Side-chain changes in a minibinder against a peptidase A2 domain-containing protein

One arginine stands out in this site: set in a strand of the target, it meets three consecutive residues of the starting binder through a salt bridge and hydrogen bonds. The target is a peptidase A2 domain-containing protein from Alphaproteobacteria, and the binder has 69 residues. All structures and binding outcomes here are predicted by computation, and none is measured.

Target: MRSILFRSGLIGLTFVFSQLAAAADDGDRLDDPVTLGYIENISVGKLGLELKGKLDTGADTSSVDARDVKVYKRGERDHWVKFRLVGKDGRSIRYDQNVRRFVQIKTKTGGTIRRPVIYLPICVGGVRGRAEVNLADREHFDYDFLVGREFLAHRINVDSSQMYAATEPCEQDDDE

Starting binder: MEDFNVQVRKKKSGSYNILVANFETGNILKLLVKPDGSLEFKAKATSIESLERMIKLAKKEIKKIKKKQ

Folding the sequences together gives this model.
């Protein structure tokens, strides 16, 4: 005689629904930052080039590892930069962007190097916007893109215990 | 002229969160745009002129949302 069959299912279902209901409150709220992991996929530009990114609350602005960086002038005070990004899938995309400014970066040897700073459209965990990004030359071994507070503030909470926590796709504008 | 970053997040509910901000000046405008067209917002602006510019940028994004509908 099986008299116990229904007890476990009812208790488990009720408990799961209670927790899911609390977590499923999307809270259509004005202040609704998304929680992401400290490592996430970064989608770059209209072509959606995907890079491995670190979400770094210790950095003011963002940085991306770029290849073939060439700064040139279009006018007397009008600097532009050509560069190449290589995605996680090996796809290589070339860019040509207006240089907003230059930053000086101290090296381990005590000298400085100069990096161009550009605006770069990105998407991280469903958050789409323009990031202020300096172009680095193979500075990072474990990730290609460092996302700083200029992009993160008010919009992204970083959970240091998670990687790839994003659940919302960056391709939600595929109805283009 | 002050430069603002604009960010947009489409939520699974169909609502949009829009942020217009310049963190160097402290100017910020946050919007919630619901599928029925209703709005909620919060802003901190250093001047009326800065607020006007942020609203103009937000309207541009709302226009894009309406075109997709």
């Amino acid at each position: 005689m099986r008299s116990i069959l229904f007890r476990s299912g009812l208790i488990g279902l009720t408990f799961v629904f209670s927790q899911l209901a609390a977590a499923a409150d999307d809270g259509d709220r004005l202040d609704d930052p998304v929680t992401l992991g400290y490592i996430e996929n970064i989608s770059v530009g209209k072509l959606g080039l995907e890079l491995k990114g670190k979400l770094d609350t210790g950095a003011d602005t963002s940085s991306v590892d770029a290849r073939d960086v060439k700064v040139y002038k279009r006018g007397e005070r009008d600097h532009w930069v050509k560069f190449r990004l290589v995605g996680k899938d090996g796809r290589s995309i070339r860019y040509d962007q207006n240089v907003r400014r230059f930053v000086q970066i101290k090296t381990k040897t005590g000298g400085t190097i100069r990096r161009p700073v550009i605006y770069l459209p990105i998407c991280v965990g469903g958050v789409r916007g323009r990031a202020e990004v300096n172009l680095a030359d193979r500075e990072h071994f474990d990730y290609d893109f460092l996302v700083g507070r200029e992009f993160l503030a008010h919009r992204i909470n970083v959970d240091s215990s998670q990687m790839y926590a994003a659940t919302e796709p960056c391709e939600q504008d595929d109805d283009e | 002229m002050e430069d603002f970053n604009v960010q947009v997040r489409k939520k699974k509910s169909g609502s949009y969160n829009i942020l217009v901000a310049n963190f160097e000046t402290g100017n910020i405008l946050k919007l919630l745009v619901k599928p029925d067209g209703s709005l909620e917002f919060k802003a901190k602006a250093t001047s009326i002129e800065s607020l006007e510019r942020m609203i103009k940028l937000a309207k541009k994004e709302i226009k894009k949302i309406k075109k997709k509908q």

That arginine is the target's R130. The binder's first strand pairs with the target's backbone at R128, while other binder side chains reach the target's acidic D28–D32 loop and its E150–R155 stretch. Each mutant is made from, and compared with, the best design so far, called the incumbent.

1. N5E replaces a first-strand asparagine that hydrogen-bonds to the target's R130 and E150. The change is predicted to disfavor binding strongly and is dropped. The mutant cannot be placed reliably on the target, so its contacts are unknown. A longer, negatively charged side chain may be repelled by E150.

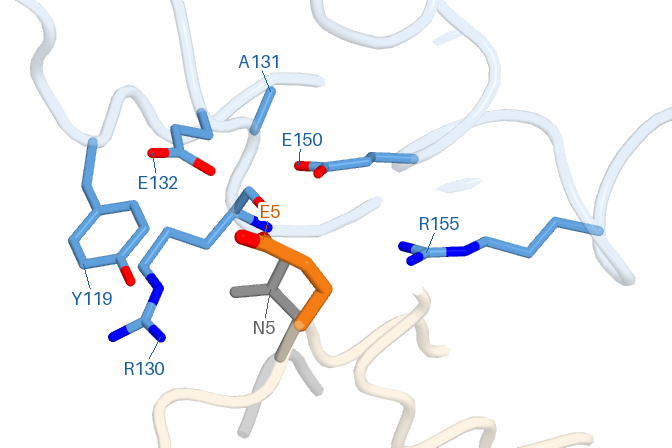
N5E near the target's R130 and E150, with the old side chain gray, the new one orange and target residues blue. Dashes in these pictures mark polar contacts in a single prediction; the text goes by what most predictions agree on, which may be fewer bonds.

2. R9I removes a first-strand arginine that forms salt bridges with the target's D32 and E168 and rests against V34 and V127. The predicted effect is unfavorable, so arginine stays. Isoleucine touches the target's V127 and R155, but both bridges from this position are gone. Nonpolar contact and new hydrogen bonds elsewhere apparently cannot replace the charge pairing.

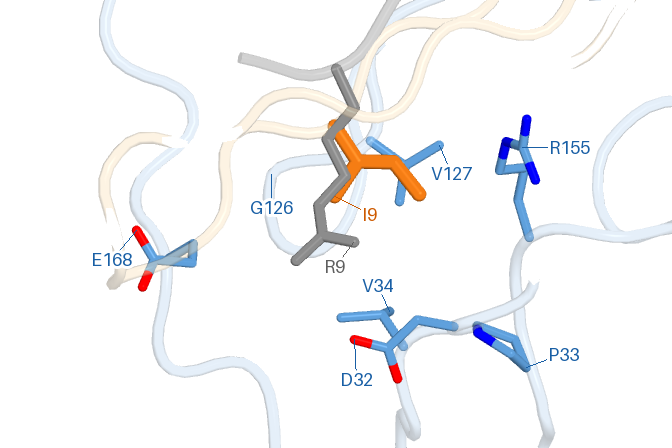
R9I among the target's D32, V34, V127, R155 and E168.

3. V8K+K12P alters a first-strand valine, paired backbone to backbone with the target's R128, and a loop lysine that grazes the target's T167 and E168. The mutant is predicted to bind better than the incumbent and takes its place. K8 keeps the backbone pairing, and P12 only brushes E168. These contacts do not explain the gain, and neither change can be credited alone.

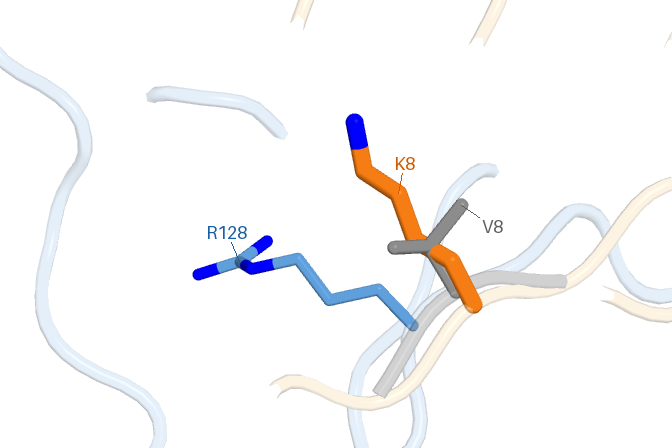
V8K beside the target's R128.

4. L19I+E40P changes a second-strand leucine lying against the target's R155 and a fourth-strand glutamate that hardly reaches the target's L30. The pair is predicted to disfavor binding and is discarded. I19 contacts the target's H154 as well as R155, while P40 stays peripheral. Proline may disturb the strand, but the two effects cannot be separated.

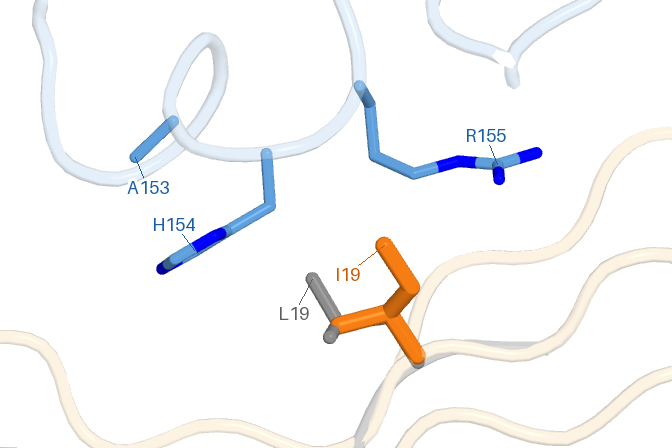
L19I beside the target's A153, H154 and R155.

5. F4W enlarges a binder loop residue whose backbone hydrogen-bonds to the target's R130. The computed effect on binding is about nil, and phenylalanine stays. W4 only skims R130, and the binder's D3 loses its bridge to that arginine. New contacts may compensate: the binder's N5 bonds to the backbone of target E150, and its L19 meets target H154.

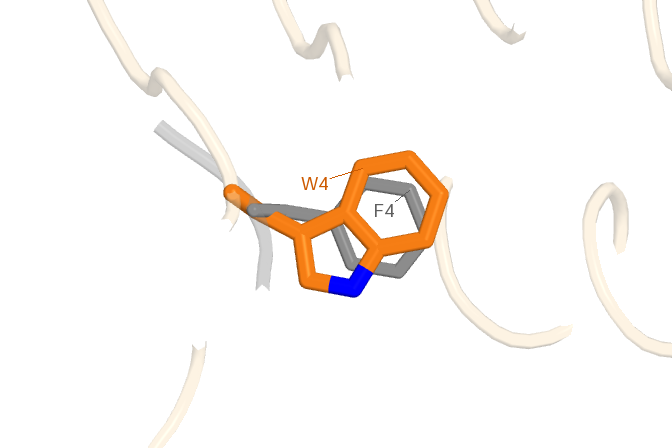
F4W, with no target residue close enough to be drawn.

6. Q7I replaces a first-strand glutamine that lies against the target's G129, F151 and R155 and hydrogen-bonds to the last two. Predicted binding puts this mutant above the incumbent, and the change is kept. Isoleucine gives up the hydrogen bonds but still contacts F151 and R155. A nonpolar, strand-favoring residue plausibly suits the aromatic ring and the arginine's aliphatic stem, and costs less to remove from water.

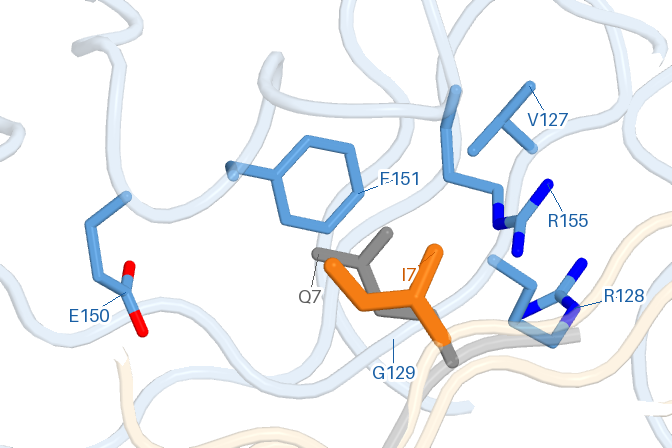
Q7I among the target's G129, F151 and R155.

7. N5T changes the first-strand asparagine, which in this incumbent hydrogen-bonds to the target's E150. The change is expected to weaken binding and is not kept. Threonine also bonds to E150, but the binder's D3 loses its bridge to target R130. Taken with N5E, this suggests that asparagine's particular shape and neutral amide fit this charged corner.

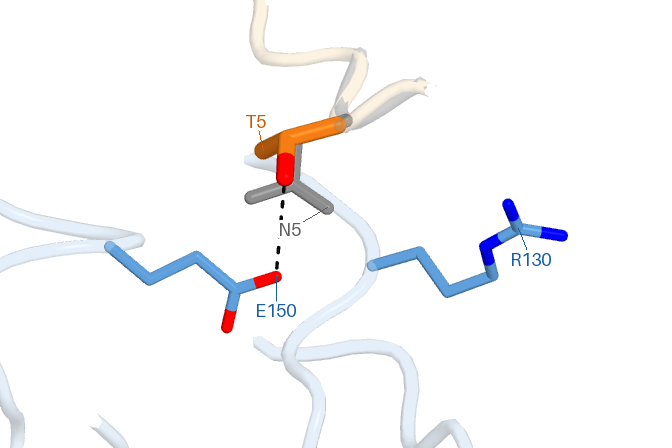
N5T near the target's R130 and E150, with the old binder laid onto the new pose.

8. I28N replaces an isoleucine in the binder's third strand that leans on the target's H154. The predicted effect is favorable, and the mutant becomes the incumbent. Asparagine scarcely meets H154, while the binder's F23 shifts from the target's A153 and H154 to its D60 and R149. The benefit may therefore be indirect, coming from a better seat for that ring.

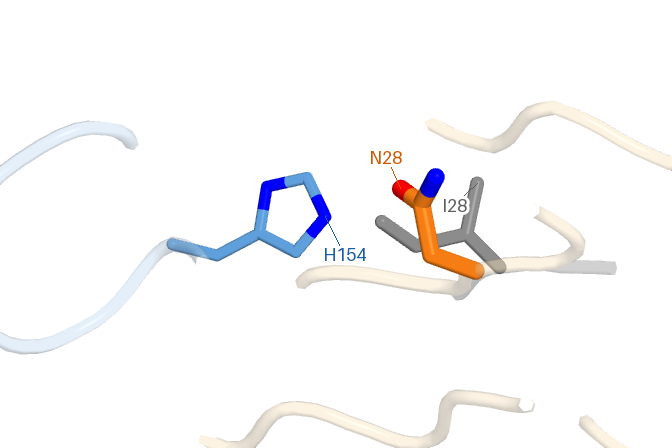
I28N beside the target's H154.

9. I18L+K34L changes a second-strand isoleucine whose backbone bonds to the target's R155 and a third-strand lysine at the fringe of target D28. The mutant is expected to bind about as well as the incumbent, which stays. L18 preserves the backbone bond, which needs no particular side chain. L34 settles against D28 while the binder's K11 loses its bridge there, possibly an even trade.

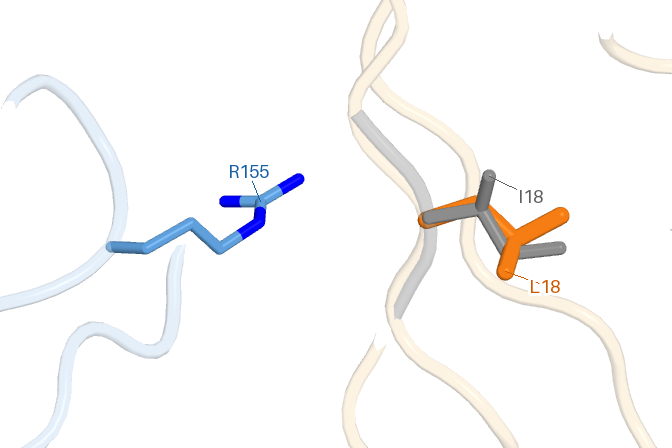
I18L beside the target's R155.

10. D3Y removes a binder loop aspartate that bridges to the target's R100 and R130 and hydrogen-bonds to its Y119. The change is modelled as disfavoring binding and is dropped. Tyrosine rests on Y119 and hydrogen-bonds to R130, but the salt bridges vanish, as does the backbone bond from binder F4 to R130. The two arginines probably prefer a negative partner.

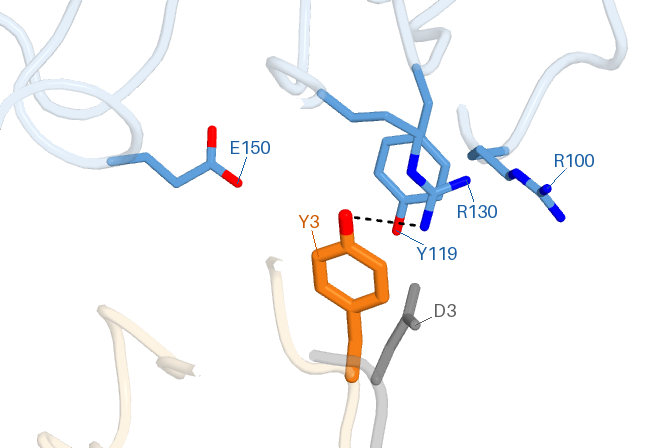
D3Y among the target's R100, Y119 and R130.

11. F4P alters the loop phenylalanine whose backbone bonds to the target's R130. The predicted effect is strongly unfavorable, so the incumbent stands. That bond and the bridge from binder D3 to R130 disappear, but F4W loses these too at no evident cost. Here D3 also loses its hydrogen bond to target Y119, and binder K11 its bridge to target D28. Proline's constrained backbone may displace the loop more broadly.

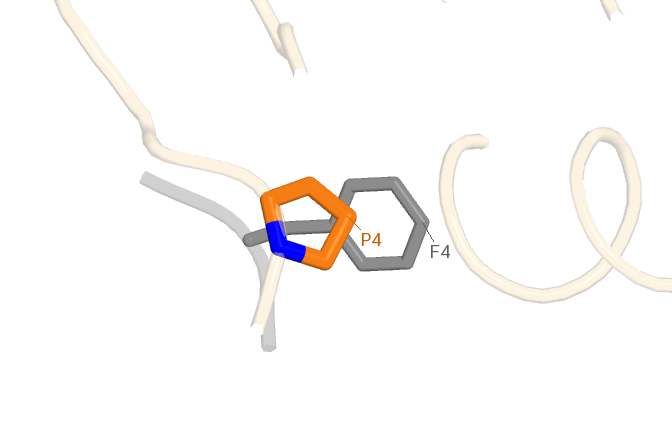
F4P, with no target residue near enough to be drawn.

12. N17Q lengthens a second-strand amide that hydrogen-bonds to the target's backbone at R29 and L30. In predicted binding the mutant sits alongside the incumbent, and it is not adopted. Glutamine bonds to the backbone of target D32 instead, while binder R9 loses its bridge to D32 and binder K11 its bond to R29. This target loop seems to accept more than one polar arrangement.

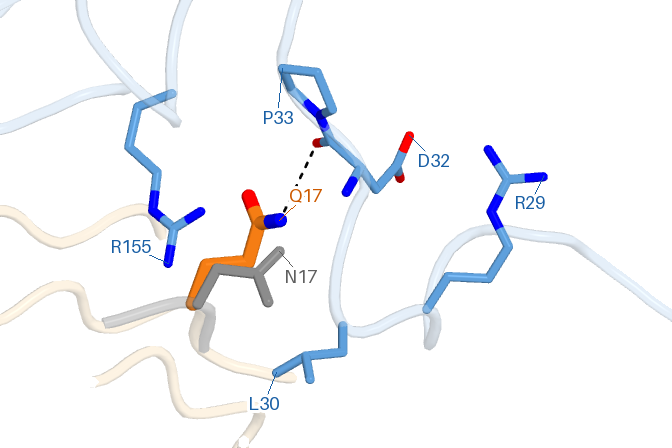
N17Q near the target's R29, L30 and D32.

13. A21P replaces a second-strand alanine with no consistent target contact. Its predicted influence on binding is neutral, and alanine stays. Proline makes no lasting contact either, and K68 in the binder's helix loses its bridge to target D173. That bridge may contribute little.

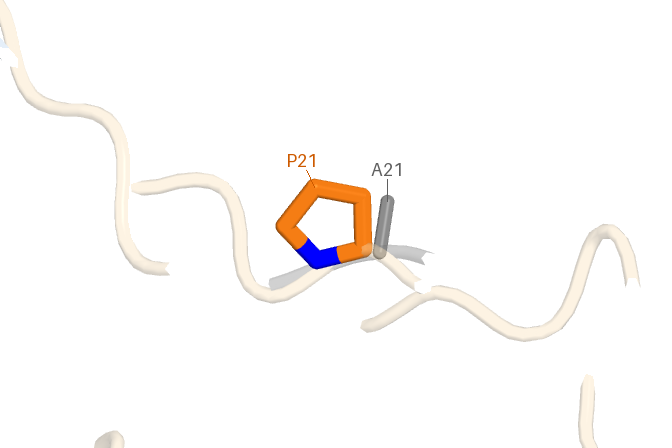
A21P, with no target residue close enough to be shown.

14. L32D replaces a leucine in the binder's third strand that lies across the target's D28, R29 and L30. The computed effect is unfavorable, so leucine stays. Aspartate makes only glancing contact, and the binder's K11 and S13 lose their links to D28. The likely cause is lost packing together with repulsion from an already acidic loop.

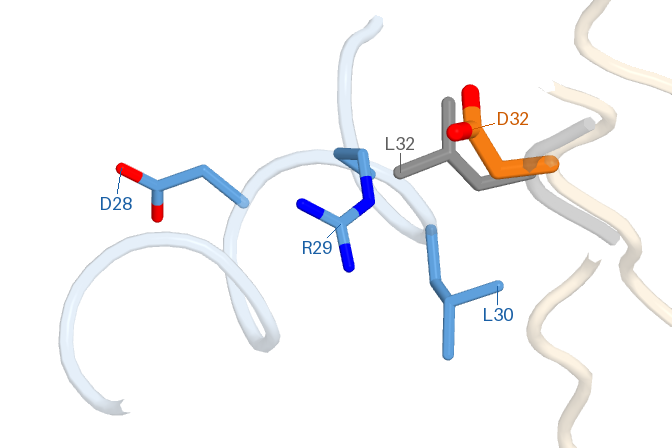
L32D beside the target's D28, R29 and L30.

15. E40L changes the fourth-strand glutamate that just brushes the target's L30. The mutant is predicted to bind on a par with the incumbent and is set aside. Leucine is equally marginal to the interface. Glutamate thus seems dispensable here, although this does not reveal which change hurts in L19I+E40P.

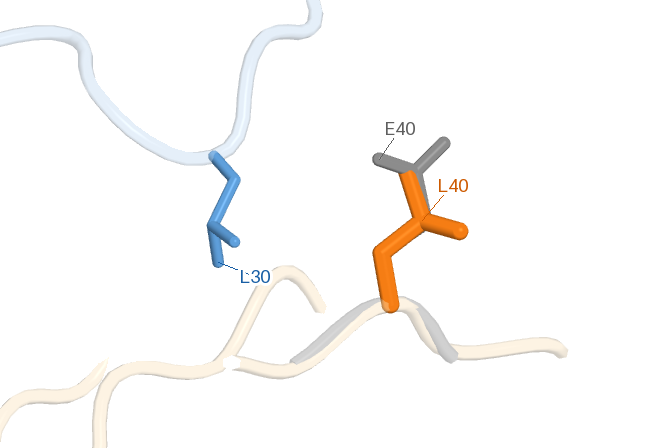
E40L near the target's L30.

16. F23D removes the binder loop ring now seated against the target's D60, R149 and E150. The change is predicted to disfavor binding strongly and is rejected. Aspartate hardly engages this patch, and the bridges from binder D3 to target R130 and from binder K11 to target D28 are lost. Replacing a broad ring with a small negative group near two acids probably costs packing and adds repulsion.

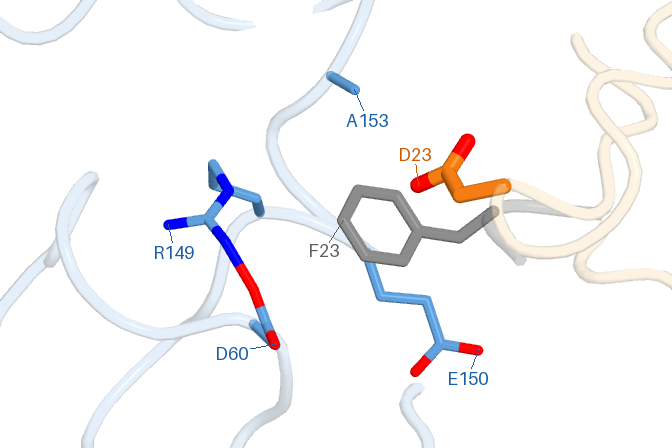
F23D among the target's D60, R149, E150 and A153.

The best design overall carries Q7I+V8K+K12P+I28N. It is predicted to bind far better than the starting binder, and its interface is modelled with confidence.

Final binder: MEDFNVIKRKKPSGSYNILVANFETGNNLKLLVKPDGSLEFKAKATSIESLERMIKLAKKEIKKIKKKQ

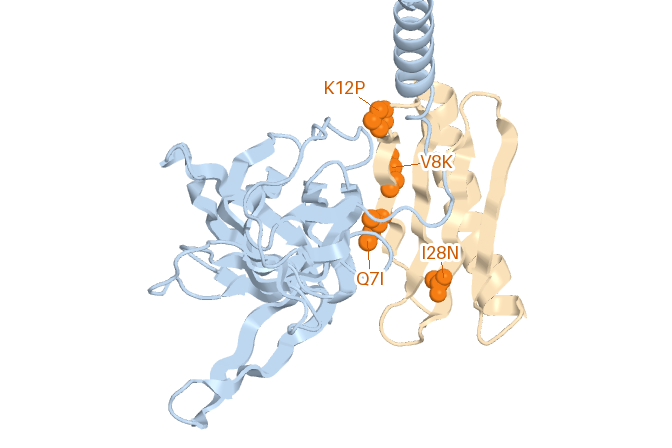
The whole final complex, with the target pale blue, the binder pale orange and the side chains that differ from the start as orange spheres.

Against this target, the predictions favor a binder strand paired with the backbone at target R128, with side chains matched to each patch it passes. That means aspartate at binder position 3 for the target's R100 and R130, asparagine at 5 beside target E150, isoleucine at 7 against target F151 and R155, and arginine at 9 for target D32 and E168. Elsewhere on the binder, they favor phenylalanine at 23, asparagine over isoleucine at 28, and leucine at 32 against the acidic loop. Lysine at 8 and proline at 12 are supported only as a pair, while positions 17, 21 and 40 allow some variation. The predictions argue against acids at binder positions 5, 23 and 32, threonine at 5, proline at 4, and giving up the charges at 3 and 9.